A tyrosine stood on a strand of the DUF2790 domain-containing protein from Pseudomonas, in a site shared with several valines, a methionine and loops bearing aromatic and charged side chains. This protein was the target for a nanobody. All structures here were modelled, and every effect on binding was a prediction drawn from the computed interface, with nothing measured.

The target sequence was: MKTLKAILAISMFTVSSFAMSAGFDKDPGRLIEENQRAMEAYAAELGKPAPKVEKYRYGMELDVVKVISVTRKAKVCGVVPARMTFLDSKGELQTVEYQTVGGGCPRG

The starting nanobody was: EVQLVESGGGLVQAGGSLRLSCVASGITVGHNPLAWYRQPPGNERDWVATILFDLISYADSVKGRFTVSRDNAKNTLYLQMNSLEPEDTATYYCWDLENDIWGQGTLVTVSS

Predicted complex (target, then binder):
């Protein structure tokens, strides 16, 4: 009978620990999902529908009275999605989704 | 690191004009949503304006009098303030919304 199970169990723990280390701030899609859930919860607290998300277009008009939230900048070098949620002059929540440059670019 | 430095404040008579500057380092102006806020003496910070790309929004109290612009070559955000009123007296701050970084502010005093 061979005693290989103890060696495999140690390897499994190492693999599991490695798989759990994925950074949330390096995943722009998860940052968008996190913001969406937070804004849905915020809207529910106010008794309002979740904000409608519109994509930024050059020349669009925004009626911003108060900024509620902006997504954290993803630590990725390149173009990433971001969202800004705001109250308009009618007291309604709105979200614009735009492209920005992530925070992961080296400077030297 | 990220740093924002406001300047251009001073004493001005009612009806006058002033241009504030916010010089950025550690970010590129035009890539981040930026805002102007002001804090009147003894009061909380009030929103003045927000810029996101070509989208500029103003508080009702300043619409038609204040204009936001930027100069990407100088990495600078501007606030042009015209037709100033004594109620515009405040310390003016710029804010990088994504990094949550504020400048140290510049004082504007409008005399009647």
């Amino acid at each position: 009978m061979k005693t290989l199970k103890a060696i495999l169990a140690i390897s499994m723990f190492t693999v599991s620990s490695f798989a759990m280390s994925a950074g949330f701030d390096k995943d722009p899609g998860r940052l968008i999902e996190e913001n969406q859930r937070a804004m849905e919860a915020y809207a529910a607290e106010l008794g309002k529908p979740a904000p409608k998300v519109e994509k930024y277009r050059y020349g669009m008009e925004l009626d911003v009275v108060k900024v509620i939230s902006v997504t954290r900048k993803a630590k990725v070098c390149g173009v990433v999605p971001a969202r800004m949620t705001f109250l308009d002059s009618k007291g309604e929540l709105q979200t614009v989704e735009y492209q920005t440059v992530g925070g992961g670019c080296p400077r030297g | 690191e990220v740093q924002l430095v406001e300047s251009g404040g001073g004493l001005v008579q009612a009806g006058g004009s002033l241009r504030l500057s916010c010089v950025a380092s550690g970010i590129t102006v035009g890539h981040n949503p930026l805002a102007w806020y002001r804090q009147p003496p003894g009061n909380e910070r009030d929103w003045v304006a927000t810029i996101l790309f070509d989208l500029i929004s103003y508080a009702d109290s300043v619409k038609g009098r204040f204009t936001v612009s930027r100069d990407n070559a100088k990495n600078t955000l501007y606030l042009q303030m015209n037709s100033l009123e004594p109620e515009d007296t405040a310390t003016y701050y710029c804010w990088d919304l994504e990094n949550d970084i504020w400048g140290q502010g510049t004082l504007v005093t409008v005399s009647s």

Residues were numbered sequentially along each chain, without an antibody numbering scheme. Each design was made from the incumbent, the best design up to that point, and compared with it.

The first design made two edits in the binder's CDR1, G26A and N32E. Neither original residue had a definable partner, since the starting nanobody could not be placed reliably on the target. The edited version ranked far higher and became the incumbent. E32 formed a salt bridge with target K73, whereas A26 made no lasting contact. The charge pair probably helped to fix the binder's position, although the two edits were never separated.

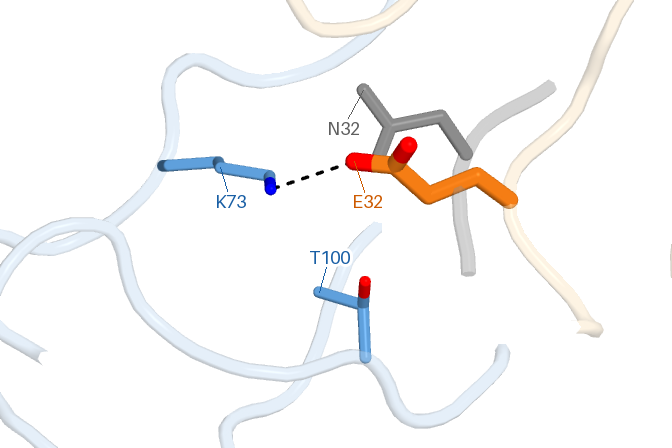
N32E beside target K73 and T100, with the old side chain gray, the new one orange and target residues blue. The close-ups each come from a single predicted structure, whose polar contacts are dashed; the text counts only contacts that most of the models share.

L52P and D54G in CDR2 came next, with E98Q in CDR3. L52 had rested against target V96 and Y98, while D54 touched target Y58 and hydrogen-bonded to Y56 and the G59 backbone. Binder E98 lay among target V70, K73, Y98 and T100, forming a salt bridge with the lysine and hydrogen bonds with the last two. The calculation strongly disfavored this design, which had no dependable placement. A restrictive proline, a flexible glycine and a lost charge pair could each have contributed.

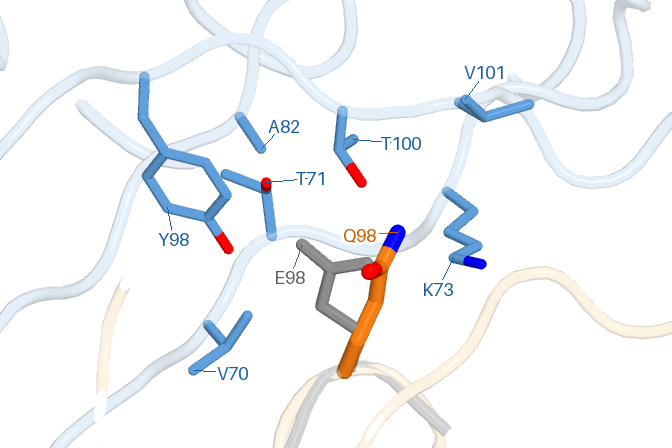
E98Q overlaid on the earlier pose, near target V70, K73, Y98 and T100.

S57G and L97F changed a serine that touched target V64 and hydrogen-bonded to the backbone of L62 and V64, and a leucine that lay against target V67 and V70. This pair ranked lower. F97 kept both valines, but G57 only grazed V64, and the binder shifted, losing CDR2 contacts with target Y58 and G59. Removal of the serine hydroxyl or the extra bulk of the ring may have caused the movement.

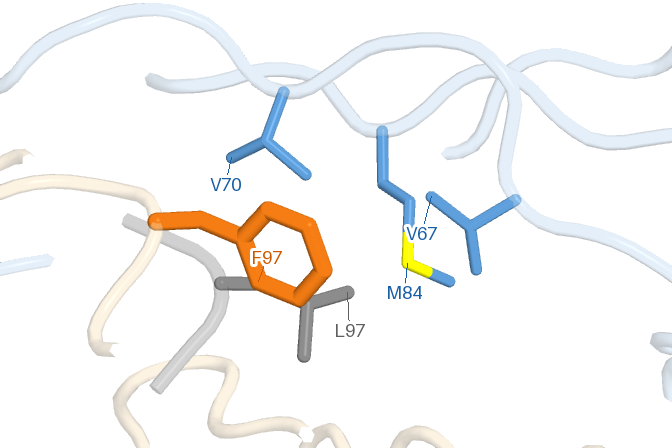
L97F with target V67, V70 and M84.

Another design paired T50S with L52I. Binder T50 had only brushed target V64, while L52 met target V96 and Y98. The result ranked far lower, with no credible arrangement of the complex. Isoleucine branches closer to the backbone than leucine and may have fitted poorly, but the loss of threonine's methyl group could also have mattered.

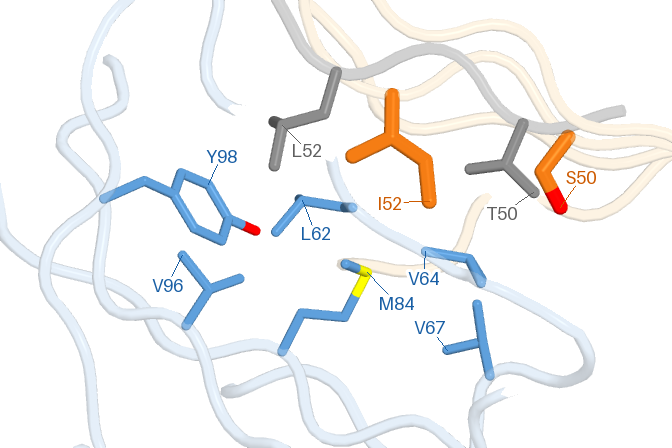
L52I and T50S near target V64, M84, V96 and Y98.

V29I, made alone, lengthened a CDR1 side chain that touched target V101. The calculation favored it, and it was carried forward in the new incumbent. I29 itself had no consistent target contact, but binder P33 gained one with target M84. The benefit therefore seemed indirect, perhaps arising from a small adjustment of CDR1.

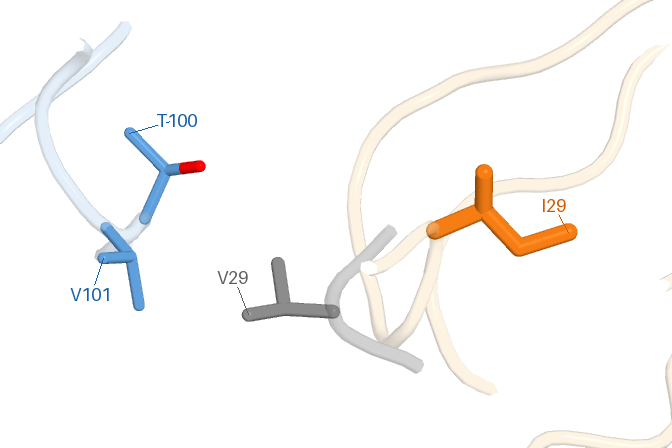
V29I beside target T100 and V101.

L52H and E98Q then altered the leucine lying on target V96 and Y98 and the glutamate paired with target K73. The design fell far below the incumbent and could not be positioned with confidence. Histidine brought polarity to a hydrophobic contact, and glutamine could still form hydrogen bonds but no salt bridge. Either change might have been enough.

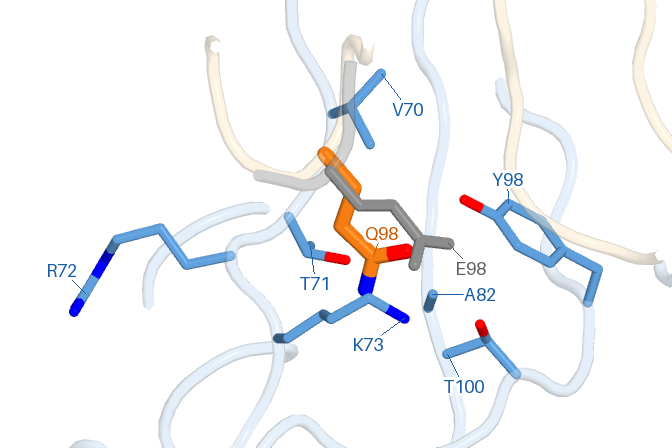
E98Q superimposed on the earlier pose, with target K73, Y98 and T100.

The single edit S57K replaced the binder serine bonded to the backbone of target L62 and V64. It was heavily disfavored, and no reliable pose emerged. This incumbent apparently depended on the short reach of a hydroxyl to that loop, which a long, charged side chain could not reproduce.

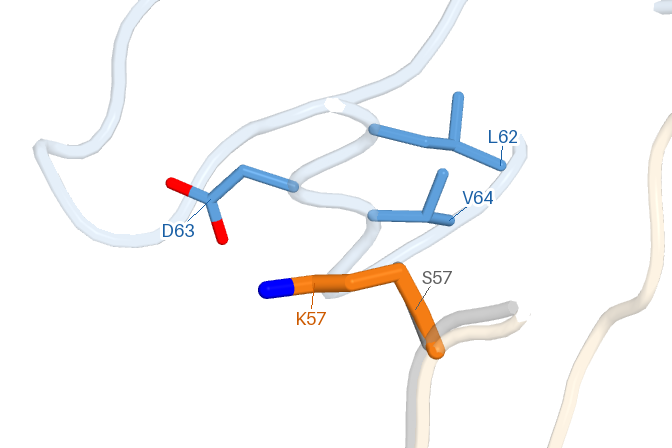
S57K overlaid on the earlier pose, beside target L62, D63 and V64.

S57R changed the same backbone-bonded serine, together with L52I at the contact with target V96 and Y98. These edits ranked far lower and left the binder's orientation uncertain. Arginine plausibly shared lysine's difficulty in this setting, though its effect could not be told apart from that of isoleucine.

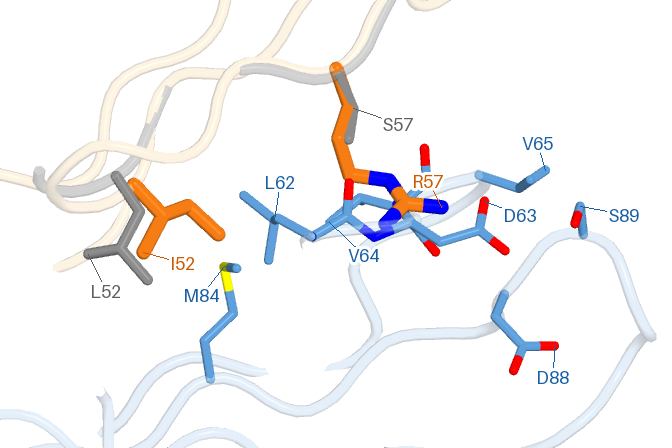
S57R and L52I laid onto the earlier pose, near target L62, D63, V64 and M84.

D54N and I56L followed. Binder D54 had engaged target Y56, Y58 and G59, whereas binder I56 scarcely reached target L62. A much lower ranking resulted. N54 retained only faint contact with the two tyrosines, binder L55 left target G59, and S57 lost its bond to the target V64 backbone. An amide replaces one hydrogen-bond acceptor of a carboxylate with a donor, which may have loosened this network, although I56L could have played a part.

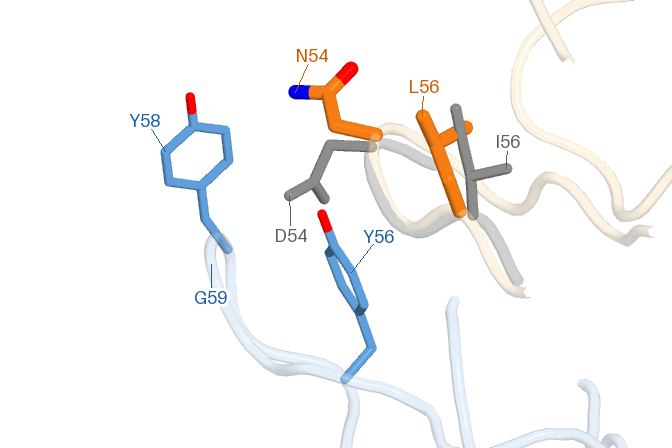
D54N and I56L with target Y56, Y58 and G59.

D54V and E98L put hydrocarbon side chains in place of two binder acids, one bonded to target Y56 and G59, the other to target K73, Y98 and T100. The calculation strongly disfavored the combination and found no settled pose. Neither new side chain could form hydrogen bonds or pair with a charge, so both polar anchors were presumably lost.

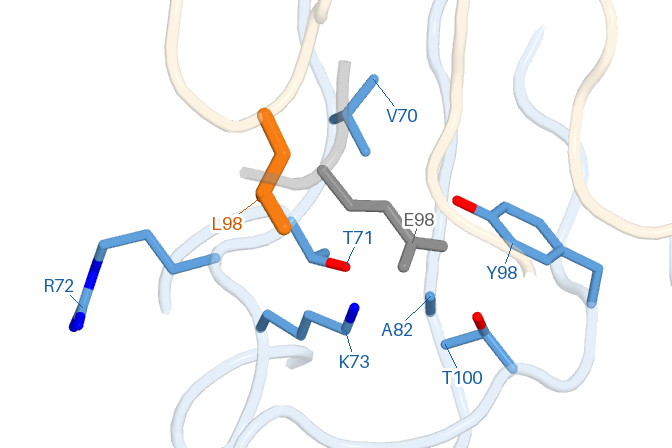
E98L among target V70, K73, Y98 and T100.

P33K and S57K introduced two lysines. Binder P33 had nestled against target V70, M84 and Y98, while S57 held the target backbone at L62 and V64. This design ranked far lower, without a trustworthy placement. A charge seemed ill suited to the proline's hydrophobic surroundings, but S57K alone had already produced such a fall, so the cost of P33K remained unknown.

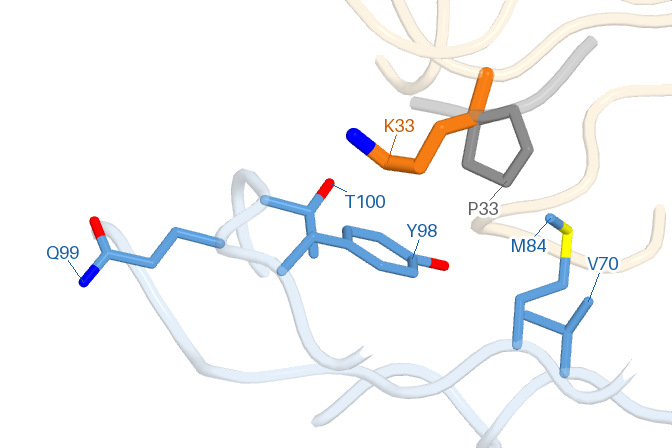
P33K facing target V70, M84 and Y98.

I27L, L52I and N99R spanned all three CDRs. I27 had no regular partner, L52 touched target V96 and Y98, and N99 lay against target K73. The trio was sharply disfavored, and the complex was left undefined. Arginine may have been repelled by K73. L52I was also a suspect, since every design containing it ranked far lower, but it was never tested alone.

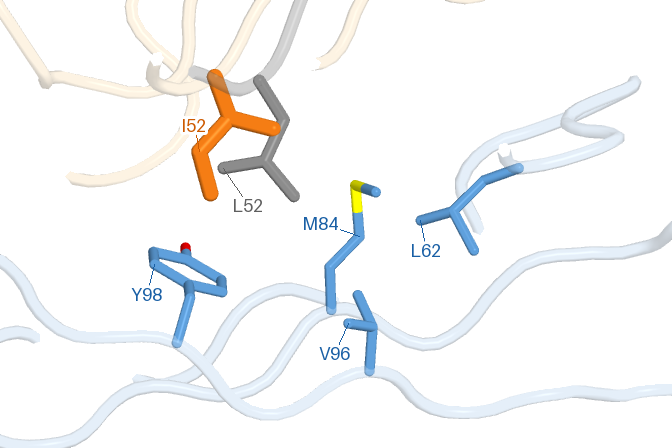
L52I with target L62, M84, V96 and Y98.

P33A, F53H and S57G changed the proline on target V70, M84 and Y98, a phenylalanine against target Y56 and Y98, and the serine at target L62 and V64. Together they ranked far below the incumbent. H53 kept both tyrosines and bonded to the target Q99 backbone, and binder H31 gained contacts with target T100 and V101. However, A33 and G57 hardly reached the target, and binder L55 and E98 lost their respective contacts with target G59 and V70. The additions apparently could not repay the lost packing and hydrogen bonds.

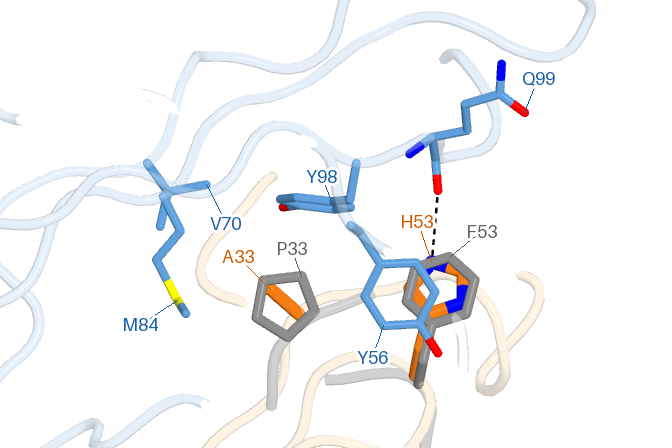
F53H and P33A near target Y56, V70, M84, Y98 and Q99.

S57L and L97D made the backbone-bonding serine hydrophobic and turned the leucine on target V67 and V70 into an acid. The calculation ranked this design much lower and gave it no firm orientation. Leucine lacked the serine's hydroxyl, and aspartate would probably have had to shed water beside the valines without gaining a polar partner.

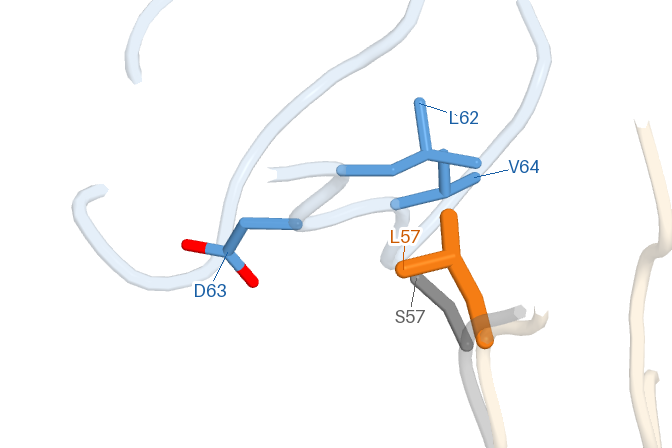
S57L superimposed on the earlier pose, beside target L62, D63 and V64.

In the next design, F53E removed the ring lying against target Y56 and Y98, and I56M replaced a binder residue in marginal contact with target L62. It was strongly disfavored, with no convincing pose. Exchanging aromatic packing for a charge seemed the likelier cause, though the edits were not isolated.

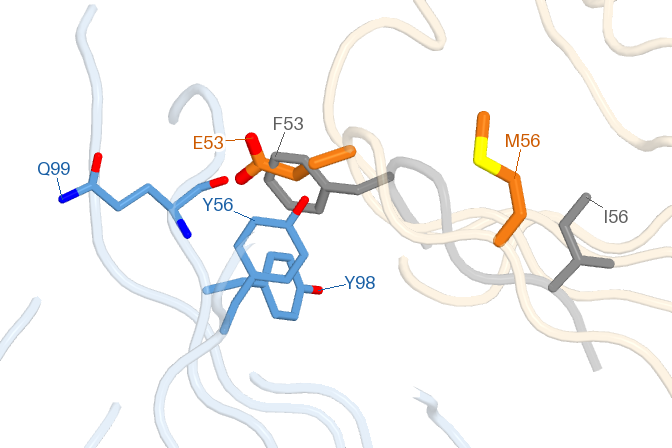
F53E and I56M with target Y56, Y98 and Q99.

L55Y alone enlarged a binder leucine that touched target Y56, G59, M60 and L62. The design ranked far lower. Y55 lay against target L62 and V64 and hydrogen-bonded to the backbone of D63 and V64. Elsewhere, binder E98 gained a backbone hydrogen bond with target K73, while P33 lost target M84. The new bonds seemingly failed to offset the packing that was given up.

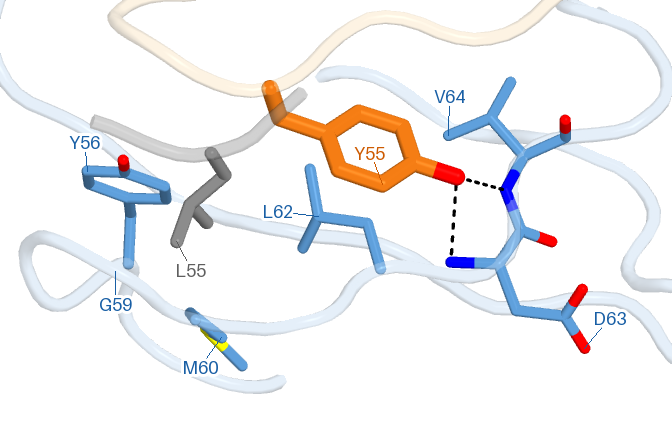
L55Y among target Y56, G59, M60, L62, D63 and V64.

L55Y was then combined with T50L and N99T. In the incumbent, L55 occupied the target loop around G59 and M60, T50 skimmed target V64, and N99 touched target K73. This design ranked higher, and all three edits passed into the new incumbent. In a shifted pose, L50 packed against target V64 and M84, Y55 met target L62 and V64 and bonded to the V64 backbone, and T99 stayed on K73. Binder E98 again gained the backbone bond with K73, while binder W47 and S57 stopped packing against V64. L50 may have supplied hydrophobic contact that made the tyrosine's placement worthwhile, but its share could not be separated from that of T99.

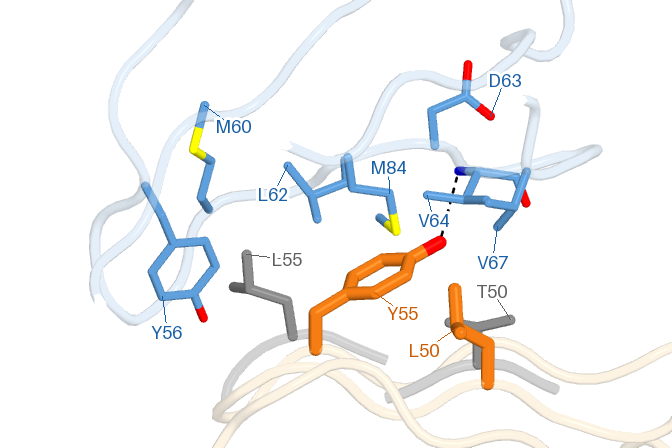
L55Y and T50L near target L62, V64, V67 and M84.

L50E placed a carboxylate where the new leucine met target V64 and M84. The calculation heavily disfavored it and could no longer place the binder reliably. Because the edit stood alone, the loss belonged to position 50, most likely through the cost of burying a charge against nonpolar side chains.

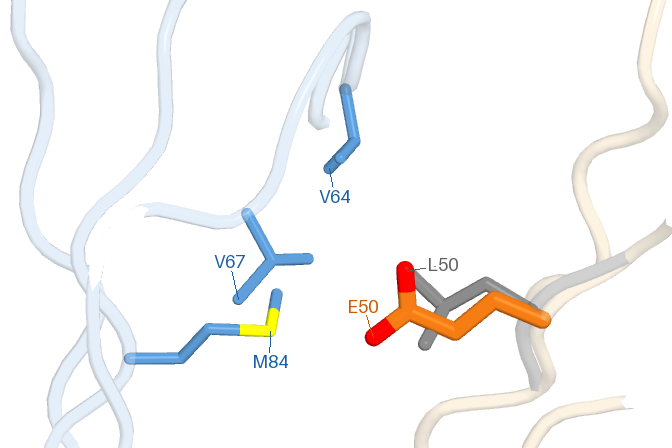
L50E overlaid on the earlier pose, with target V64, V67 and M84.

S57K was also made in this incumbent, where the serine had only a glancing contact with target V64. The ranking was essentially unchanged, and the edit was not kept. K57 hydrogen-bonded to the V64 backbone, binder I27 and T28 reached target K73 and V101 respectively, and binder L97 lost target V67. The same edit had been very costly earlier. It was probably tolerated here because the serine no longer anchored that loop, which Y55 now engaged.

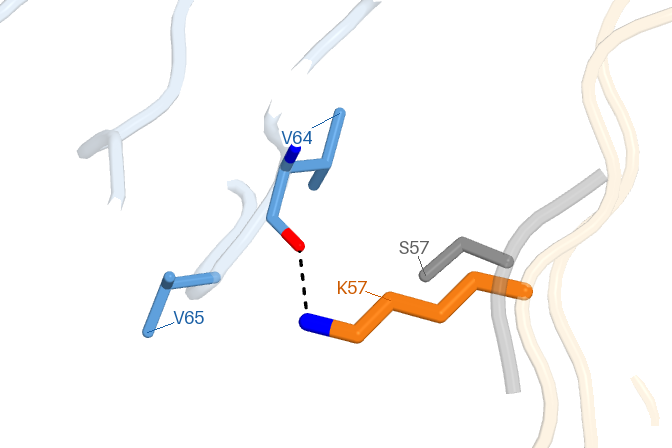
S57K beside target V64 and V65.

The best design overall carried G26A, V29I, N32E, T50L, L55Y and N99T. It ranked far higher than the start and had a confidently predicted interface.

Its sequence was: EVQLVESGGGLVQAGGSLRLSCVASAITIGHEPLAWYRQPPGNERDWVALILFDYISYADSVKGRFTVSRDNAKNTLYLQMNSLEPEDTATYYCWDLETDIWGQGTLVTVSS

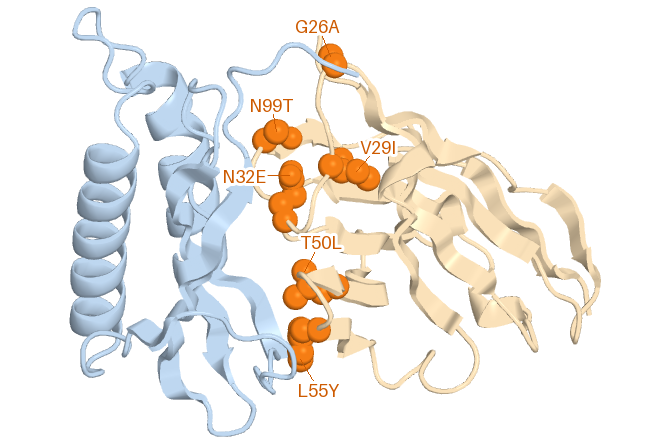
The whole final complex, with the target pale blue, the binder pale orange and side chains that differ from the start as orange spheres.

The predictions favored a binder that covered the target's hydrophobic strands and made specific polar contacts with its loops. The nonpolar cover came from P33 on target V70, M84 and Y98, L50 on target V64 and M84, L52 on target Y98, and L97 on target V67 and V70, with the aromatic F53 against target Y56, Y58 and Y98. Acids at binder positions 32 and 98 paired with target K73, which T99 also touched, and E98 added hydrogen bonds to target Y98 and T100. Binder D54 bonded to target Y56 and the G59 backbone. The target backbone at V64 had a hydrogen-bond partner, initially S57 and later Y55, the tyrosine being favored only alongside L50 and T99.

The clearest things to avoid for predicted binding were an acid at binder position 50 and a lysine at 57 while the serine still held the loop. Designs that neutralized D54 or E98, replaced P33, L52 or F53, or put a charge at 97 were also disfavored, although that evidence came only from combined edits.